The surface covered by this nanobody ran along a strand of the target, across the loops at either end, and onto a neighbouring helix. The target was the molybdopterin synthase sulfur carrier subunit from Pucciniales, or possibly one domain of it. Everything said here about structures and binding comes from computational prediction, not measurement.

Here is the target: MASDSLVTILLFASARSSVPGEPTSIKLQLPNVTPQSLISVRMVREALEGHARVSGWNTFPDILRRSAFAVDDQMIPIDQEAHAKVELENVLAVIPPVSGG

And here is the starting nanobody: QVQLVESGGGVVQTGDSLMLSCTVSGHISGVVALGWFRQTPRKQREFVAAIRDSDGVTIYGNSVKGRFTVSRDNAKNMVYLRMNSLKPEDTAVYFCAVRVSDLDDSGELYILYYWGQGTQVTVSS

Here is the predicted structure of the unmutated complex.
């Protein structure tokens, strides 16, 4: 089991409550990353989407689609996710919308 | 202890079919899904297909939907990928994978993979 490329993702509010077991954080191994790979926020989003699909999570995918990511407390615009670099020591967060949808 | 071993790769022609097999040995807790990824030298690993462990639902990547079929034989601890209508674009190293999750007492959810060594599939035009 390879564990050398885990990304830490904090879950809050509806993002947390929509995951079975209501974890406070996810430690996510990226399926497409080597130790030398560059990691982007887009890659993390896609990996979470993939995991939700194979796990049968019913509510989280919709919440995630409407959520933004933060990296070390800095919000990342969705159109910049492909270019937003992630280091393994960074802490990401899924920030769901607070207003009605 | 846990080993995933792929077999069945090879060189085939456009339009051919091929079946890959993966033997899963050892005890694995927390299985979420079993399936296949593929990788070319200059690209990230691409999701191909998976079977969700909880209900047996199959899930496919858009590029292979309708052409590939994933299946499993629980009695033999085998996972299969039948690939029909192969194209040069399907040329890649194919990896068997088992995705696992574990929620610990601290509220952290670990999401990890076990990987096979990969088997090469080459589709010539």
């Amino acid at each position: 089991m390879a564990s050398d490329s885990l990304v830490t993702i904090l879950l809050f509010a509806s993002a947390r409550s929509s995951v079975p077991g209501e974890p406070t954080s996810i430690k996510l191994q990226l399926p497409n990353v080597t130790p030398q790979s560059l990691i982007s926020v887009r890659m993390v989003r896609e990996a979470l989407e993939g995991h939700a699909r194979v796990s049968g999570w019913n509510t989280f995918p919709d919440i995630l689609r409407r959520s933004a990511f933060a990296v070390d407390d800095q919000m990342i615009p969705i159109d910049q996710e492909a270019h937003a670099k992630v280091e393994l020591e960074n802490v990401l967060a899924v920030i769901p919308p607070v207003s009605g949808g | 202890q846990v080993q995933l071993v792929e077999s069945g790769g090879g060189v085939v022609q456009t339009g051919d079919s091929l079946m890959l097999s993966c033997t899963v040995s050892g005890h694995i807790s927390g299985v979420v899904a079993l399936g296949w990824f593929r990788q070319t030298p200059r690209k990230q690993r691409e999701f191909v297909a998976a079977i969700r462990d909880s209900d047996g639902v199959t899930i496919y990547g858009n590029s292979v939907k309708g052409r590939f079929t994933v299946s499993r034989d629980n009695a033999k601890n085998m996972v299969y990928l039948r690939m029909n209508s192969l194209k040069p674009e399907d040329t890649a190293v194919y990896f068997c994978a088992v995705r696992v999750s574990d929620l610990d007492d601290s509220g952290e959810l670990y999401i990890l993979y076990y990987w096979g060594q990969g088997t090469q599939v080459t589709v010539s035009s």

Residues are numbered sequentially along each chain, not by an antibody scheme. The binder's CDR3 paired backbone to backbone with the target from Thr24 to Gln29, while CDR1 and CDR2 met the helix around His51 and Val54. This design was our first reference, the best so far, on which the next replacements were made.

## Trial 1

Under G107E+Y110D+I111S, predicted binding was far worse, and no reliable pose emerged. The binder's Ile111 had rested against the target's Ile26, Leu28 and His51, and its Tyr110 against Leu6 and Lys27. Small polar side chains probably covered those surfaces poorly, though losing the flexible Gly107 may also have mattered.

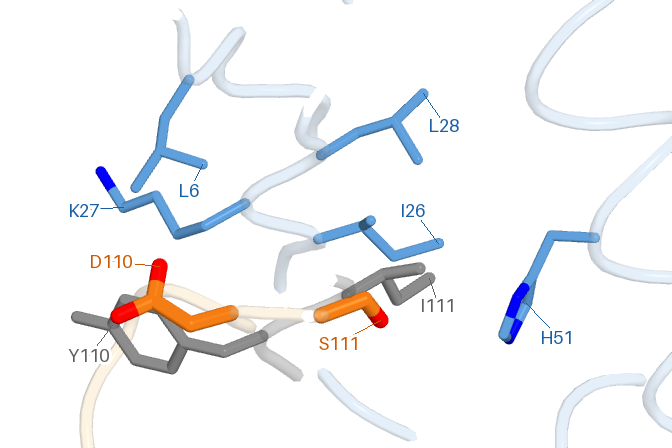
I111S and Y110D laid onto the earlier pose near Leu6, Ile26, Lys27, Leu28 and His51, with old side chains gray, new ones orange and target residues blue. Each close-up shows one of several predicted models, with close polar atoms joined by dashes; only those that persist from model to model count as bonds in the text.

## Trial 2

With A33Y+I111W+L112N in place, the target was predicted to be engaged far less well, again without a dependable pose. The binder's Ala33 had touched the target's Val54, and its Leu112 had touched Leu6. Large rings at 33 and 111 may have crowded spaces that suited smaller aliphatic groups.

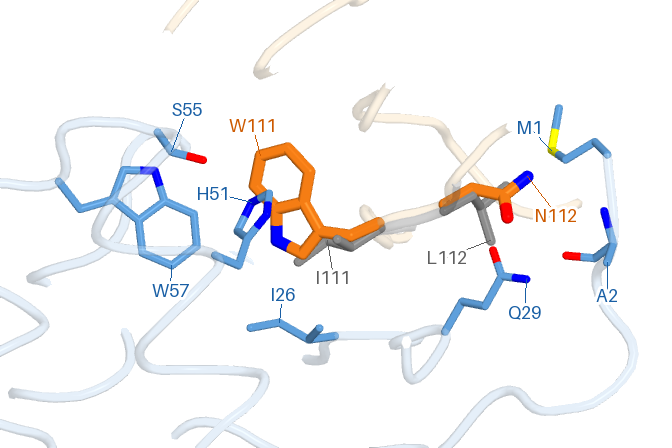
I111W and L112N laid onto the earlier pose near the target's Ile26, Gln29, His51 and Trp57.

## Trial 3

After V31I+R99K+L112N, predicted affinity was higher, and this became the reference. The binder's Lys99 kept arginine's hydrogen bond to the target's His51 and also reached Val54, a possible source of the gain. Binder position 31 made no steady contact either way. Asn112 only grazed the target, so leucine's packing on Leu6 seemed dispensable.

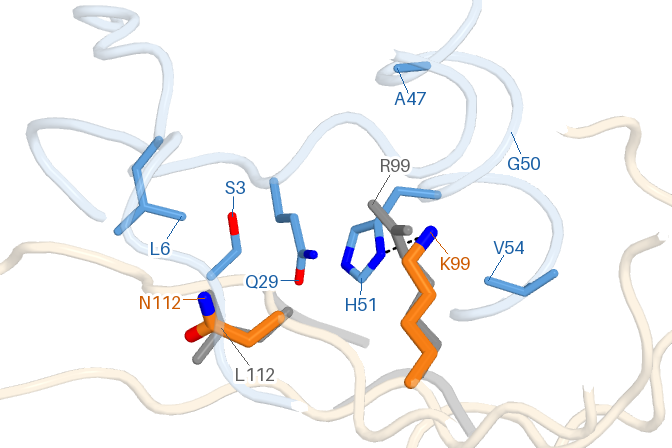
R99K and L112N beside the target's Ser3, Leu6, Gln29, His51 and Val54.

## Trial 4

Under A33I+R52Q+Y113F, modelled binding was worse. The binder's Arg52 had hydrogen-bonded to the backbone of the target's Arg53 and lain across Val54 to Gly56, whereas the shorter glutamine just brushed Val54. The binder's Ile33 and Phe113 preserved their predecessors' contacts, so suspicion fell mainly on position 52.

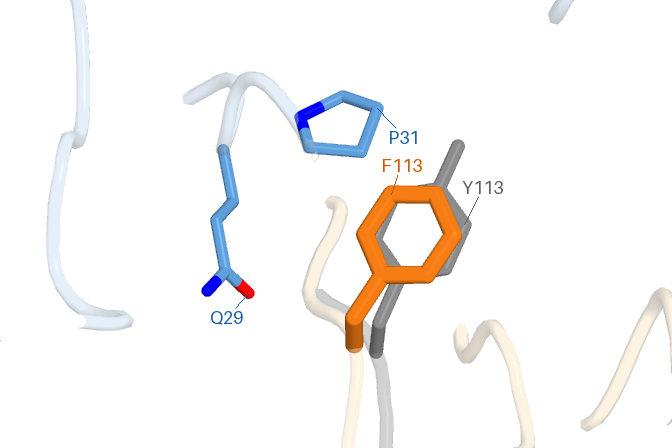
Y113F beside the target's Gln29 and Pro31.

## Trial 5

With I59V+Y110F+Y113L, the model engaged the target less well than the reference did. The binder's Val59, one carbon shorter, lost the target's Val54, and Leu113 stopped packing against Gln29, although its backbone bond survived. Phe110 kept tyrosine's contacts. Two small losses of packing may have added up.

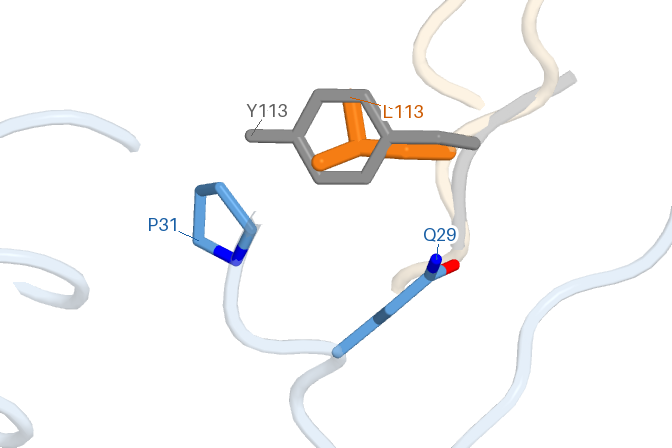
Y113L beside the target's Gln29 and Pro31.

## Trial 6

After K99R+L109I+Y113V, expected affinity was much lower. The binder's Leu109 had nestled among the target's Pro23, Ile26 and Trp57; isoleucine, branching closer to the backbone, reached only Pro23. On the binder, Val113 also lost its packing, Arg99 made no hydrogen bond, and Leu103 left the target. The strand pairing at 109 survived, apparently not enough by itself.

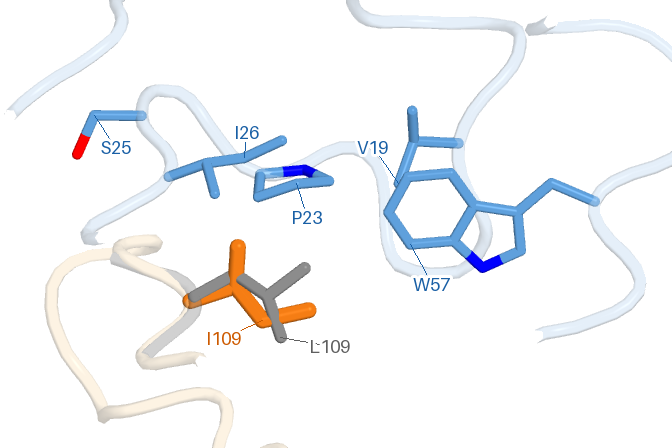
L109I among the target's Val19, Pro23, Ile26 and Trp57.

## Trial 7

Under L109I+Y110K+Y113R, binding was computed to be far worse, with no trustworthy pose. Besides changing the binder's Leu109 again, this removed two aromatic rings that had covered the target's Leu6, Lys27, Gln29 and Pro31. Lysine at 110 might also have been repelled by the target's Lys27.

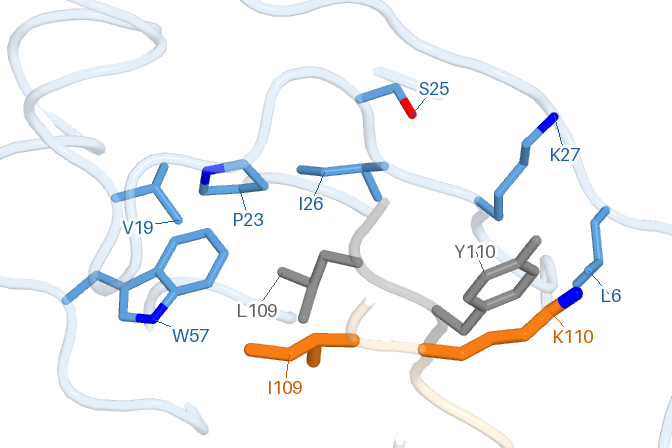
L109I and Y110K laid onto the earlier pose near the target's Leu6, Pro23, Ile26, Lys27 and Trp57.

## Trial 8

With S101L+L109T+Y113T in place, predicted engagement fell far below the reference, and the pose was uncertain. The binder's Ser101 had made no steady contact. The likelier trouble was that short, polar threonines replaced the side chains covering the target's Ile26, Trp57 and Pro31.

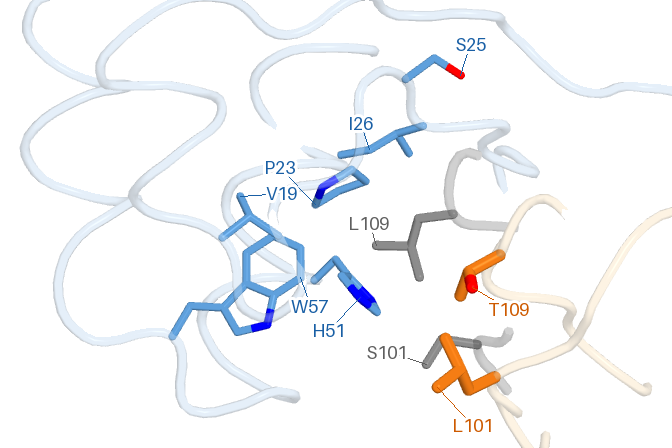
L109T and S101L laid onto the earlier pose near the target's Pro23, Ile26, His51 and Trp57.

## Trial 9

After S101T+G107P+Y110F, modelled affinity was far lower. Proline lacks a backbone NH, and the binder's Pro107 kept its bonds to the target's Thr24 but lost the one to Ser25. Contacts at binder positions 101 and 110 were unchanged. Farther away, the binder's Arg52 lost its hydrogen bond, hinting at a wider shift.

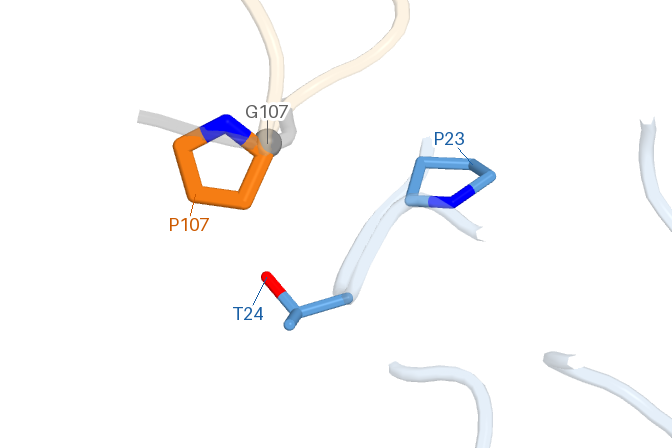
G107P beside the target's Pro23 and Thr24.

## Trial 10

Under S29D+T58E+K99I, predicted binding was better, giving us a new reference. Neither new acidic residue touched the target steadily, and the binder's Ile99 gave up the hydrogen bond to the target's His51, merely skimming it and Val54. Contacts with Val54 were reshuffled: the binder's Phe47 now packed against it, Ala33 withdrew, and Arg52 traded packing for a bond to its backbone. These contacts did not clearly explain the gain.

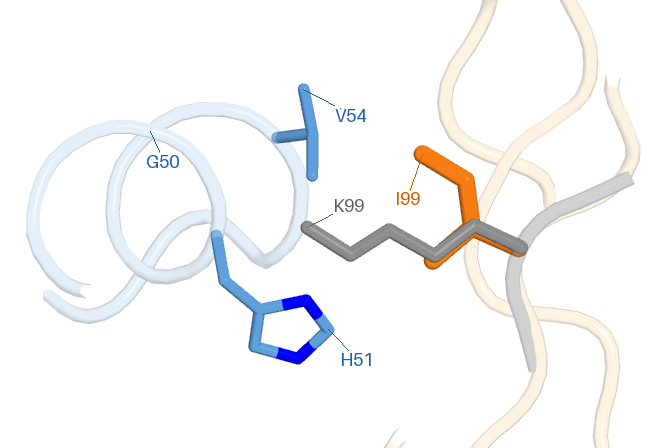
K99I beside the target's Gly50, His51 and Val54.

## Trial 11

With R52I+I59L+L103D, the target was engaged much less well in the prediction. The binder's Ile52 touched the target's Val54 but could not replace arginine's hydrogen bonds to the backbone there. Asp103 abandoned Gly21 and Pro23, a nonpolar target patch ill suited to a charge. The binder's Leu59 retained isoleucine's contacts.

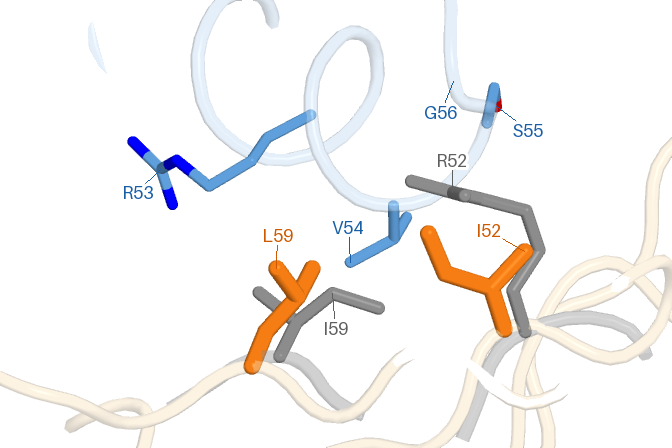
R52I and I59L beside the target's Arg53, Val54, Ser55 and Gly56.

## Trial 12

After R52Y+G107I+E108I, computed affinity was far lower, and the nanobody sat differently. Its Tyr52 now met the target's Ser40, Arg42, Met43 and Ala82. Its Ile107 and Ile108 packed against the strand, but the backbone bonds at 107 were gone. The new contacts apparently did not make up for the old arrangement.

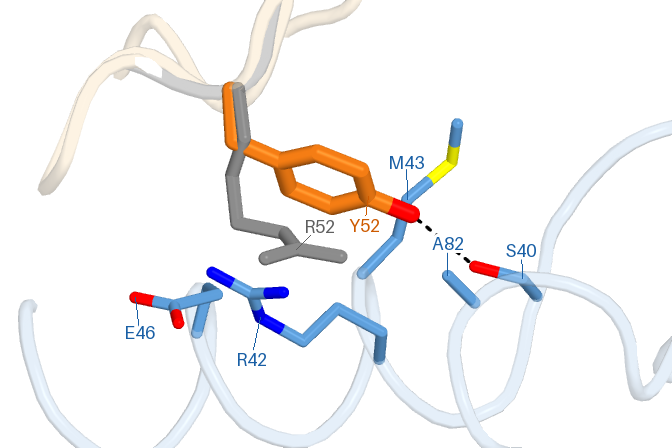
R52Y near the target's Ser40, Arg42, Met43 and Ala82, with the old binder laid onto the new pose.

## Trial 13

Under V32A+L103T+G107S, binding was predicted to be worse. The binder's Ala32 scarcely reached the target's His51, Val54 and Ser55, which valine had covered. Thr103 lost the target's Gly21 and Pro23, and Ser107 lost the bond to Ser25. Each replacement gave something up, so none could be singled out.

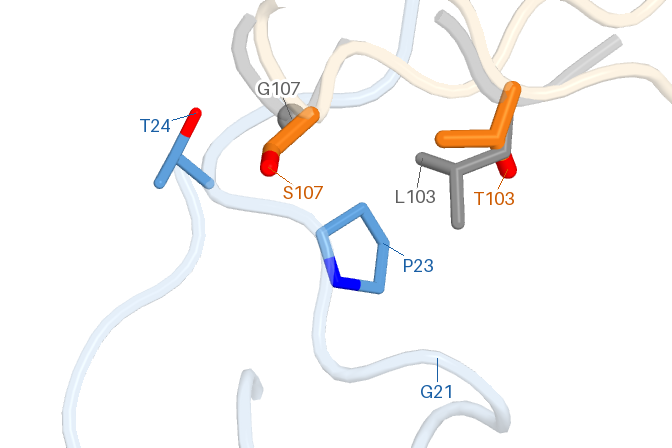
G107S and L103T beside the target's Gly21, Pro23 and Thr24.

## Trial 14

With A50L+I59V+G107R in place, modelled engagement was poorer than the reference's. The binder's Leu50 gained packing on the target's Val54, but its Val59 and Phe47 lost theirs. Arg107 gained a hydrogen bond to the target's Gly21 backbone while losing the one to Ser25. The exchanges seemed not to pay.

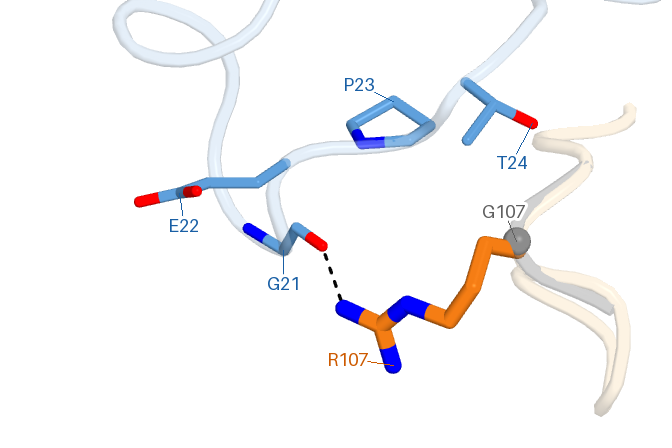
G107R beside the target's Gly21, Glu22, Pro23 and Thr24.

## Trial 15

After L103I+I111P+N112S, expected affinity dropped sharply, and no convincing pose remained. The binder's Ile111 had paired its backbone with the target's Lys27 and Gln29. Proline cannot donate a backbone hydrogen bond, making it a likelier cause than the milder replacements at 103 and 112.

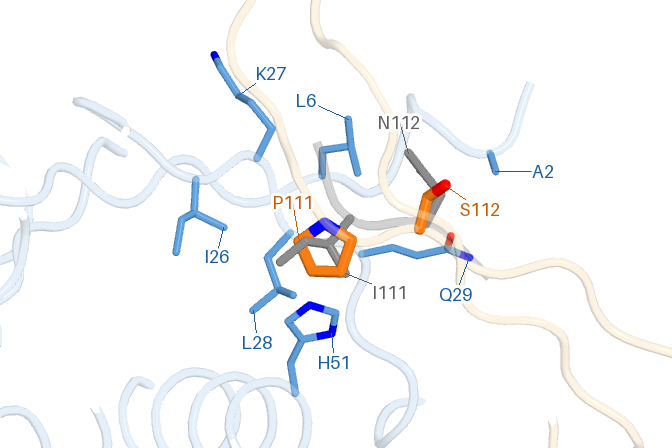
I111P and N112S laid onto the earlier pose near the target's Ile26, Lys27, Leu28, Gln29 and His51.

## Trial 16

Under I99L+S106V+L109V, computed binding was worse. The binder's Leu99 packed more fully on the target's His51 and Val54, and position 106 still hardly met Thr24. Val109, however, fell short of the target's Trp57, and the binder's Leu103 lost Pro23. Once more, leucine's reach at 109 seemed to matter.

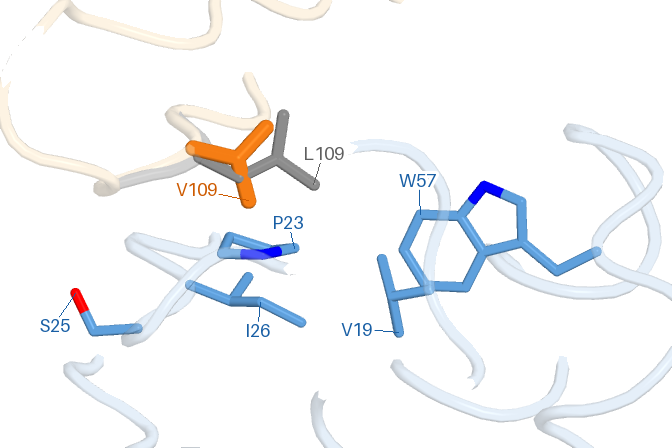
L109V among the target's Val19, Pro23, Ile26 and Trp57.

## Trial 17

With V32I+R52G+Y113W, predicted engagement was far weaker, and the pose could not be trusted. Glycine removed the binder side chain that had bonded to the target's Arg53 and Val54. The larger residues at binder positions 32 and 113 may also have fitted poorly.

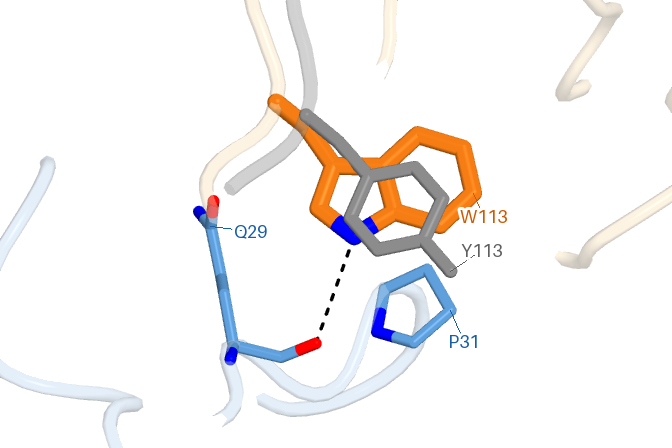
Y113W beside the target's Gln29 and Pro31.

## Trial 18

After G107I+E108Q+L109T, affinity was predicted to be much lower. The binder's backbone bonds at 107 and 109 all survived, and Gln108 stayed peripheral. But Thr109 lost the target's Ile26 and Trp57, and the binder's Leu103 came away from Gly21 and Pro23. As with Ile109, an intact pairing seemed unable to compensate for lost hydrophobic packing.

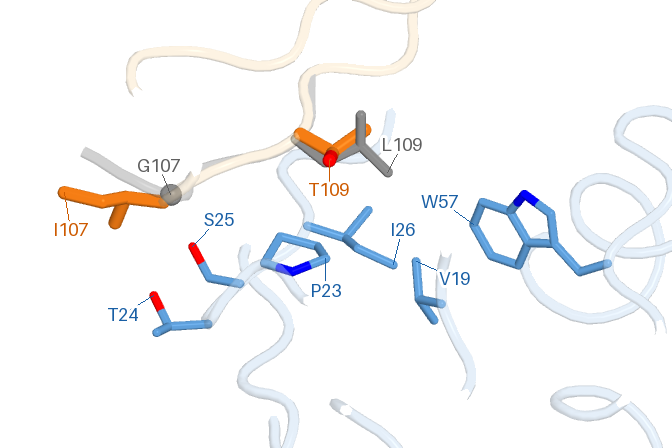
L109T and G107I near the target's Pro23, Thr24, Ser25, Ile26 and Trp57.

## Trial 19

Under L103F+G107K+I111R, modelled binding was far worse. The binder's Arg111 made new hydrogen bonds to the target's His51 and Ser55 but lost Ile26. Lys107 bonded to the target's Gly21 and lost Ser25, while Phe103 kept leucine's contacts. Placing a charge in the largely hydrophobic site at 111 may have cost more than the new bonds returned.

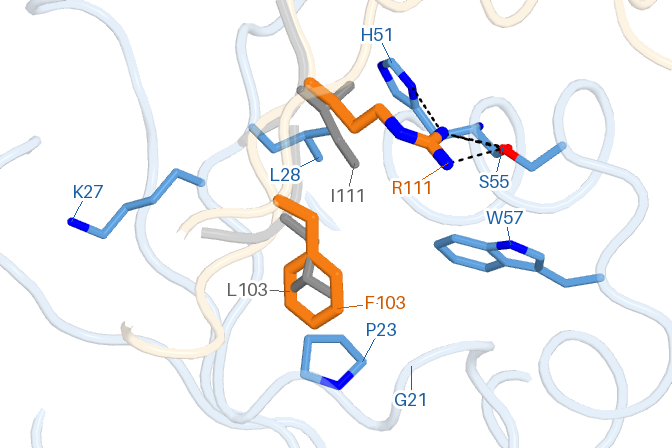
I111R and L103F near the target's Gly21, Pro23, Leu28, His51, Ser55 and Trp57.

## What the target wanted

The best design came from trial 10 and carried S29D+V31I+T58E+R99I+L112N relative to the start. Its predicted binding was far better, with a confidently modelled interface.

Its sequence was: QVQLVESGGGVVQTGDSLMLSCTVSGHIDGIVALGWFRQTPRKQREFVAAIRDSDGVEIYGNSVKGRFTVSRDNAKNMVYLRMNSLKPEDTAVYFCAVIVSDLDDSGELYINYYWGQGTQVTVSS

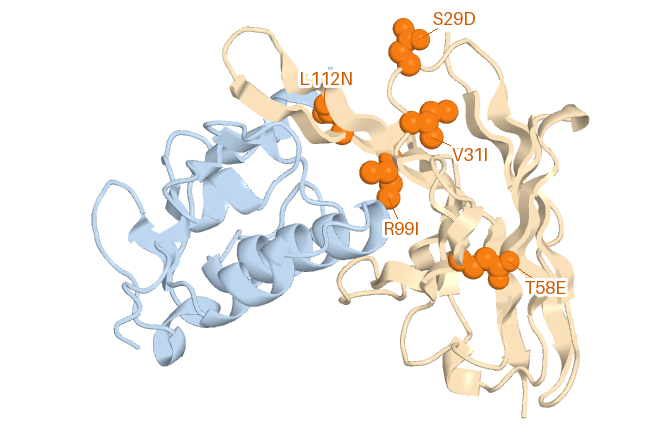
The final complex, with the target pale blue, the binder pale orange and side chains that differ from the start as orange spheres.

Every trial changed several positions together, so lessons about single residues remain inferences. The predictions favored keeping the CDR3 backbone paired with the target from Thr24 to Gln29, with glycine at binder position 107 and no proline in that stretch. They favored leucine at 109 to reach the target's Pro23, Ile26 and Trp57, and isoleucine at 111 against Ile26, Leu28 and His51. Around these, they favored a hydrophobic residue at 103 and aromatic rings at 110 and 113, with the binder's Phe37 and Trp115 helping to cover the target's Pro31.

At the target's helix, the predictions favored the binder's Arg52 for hydrogen bonds to the backbone, with Val32, Phe47 and Ile59 around the target's Val54. The accepted replacements lay at the margins or outside the interface, and position 99 needed no hydrogen bond. What the predictions disfavored was shortening or beta-branching at 109, polar, charged or bulky residues at 111, and giving up Arg52, even when new contacts appeared in exchange.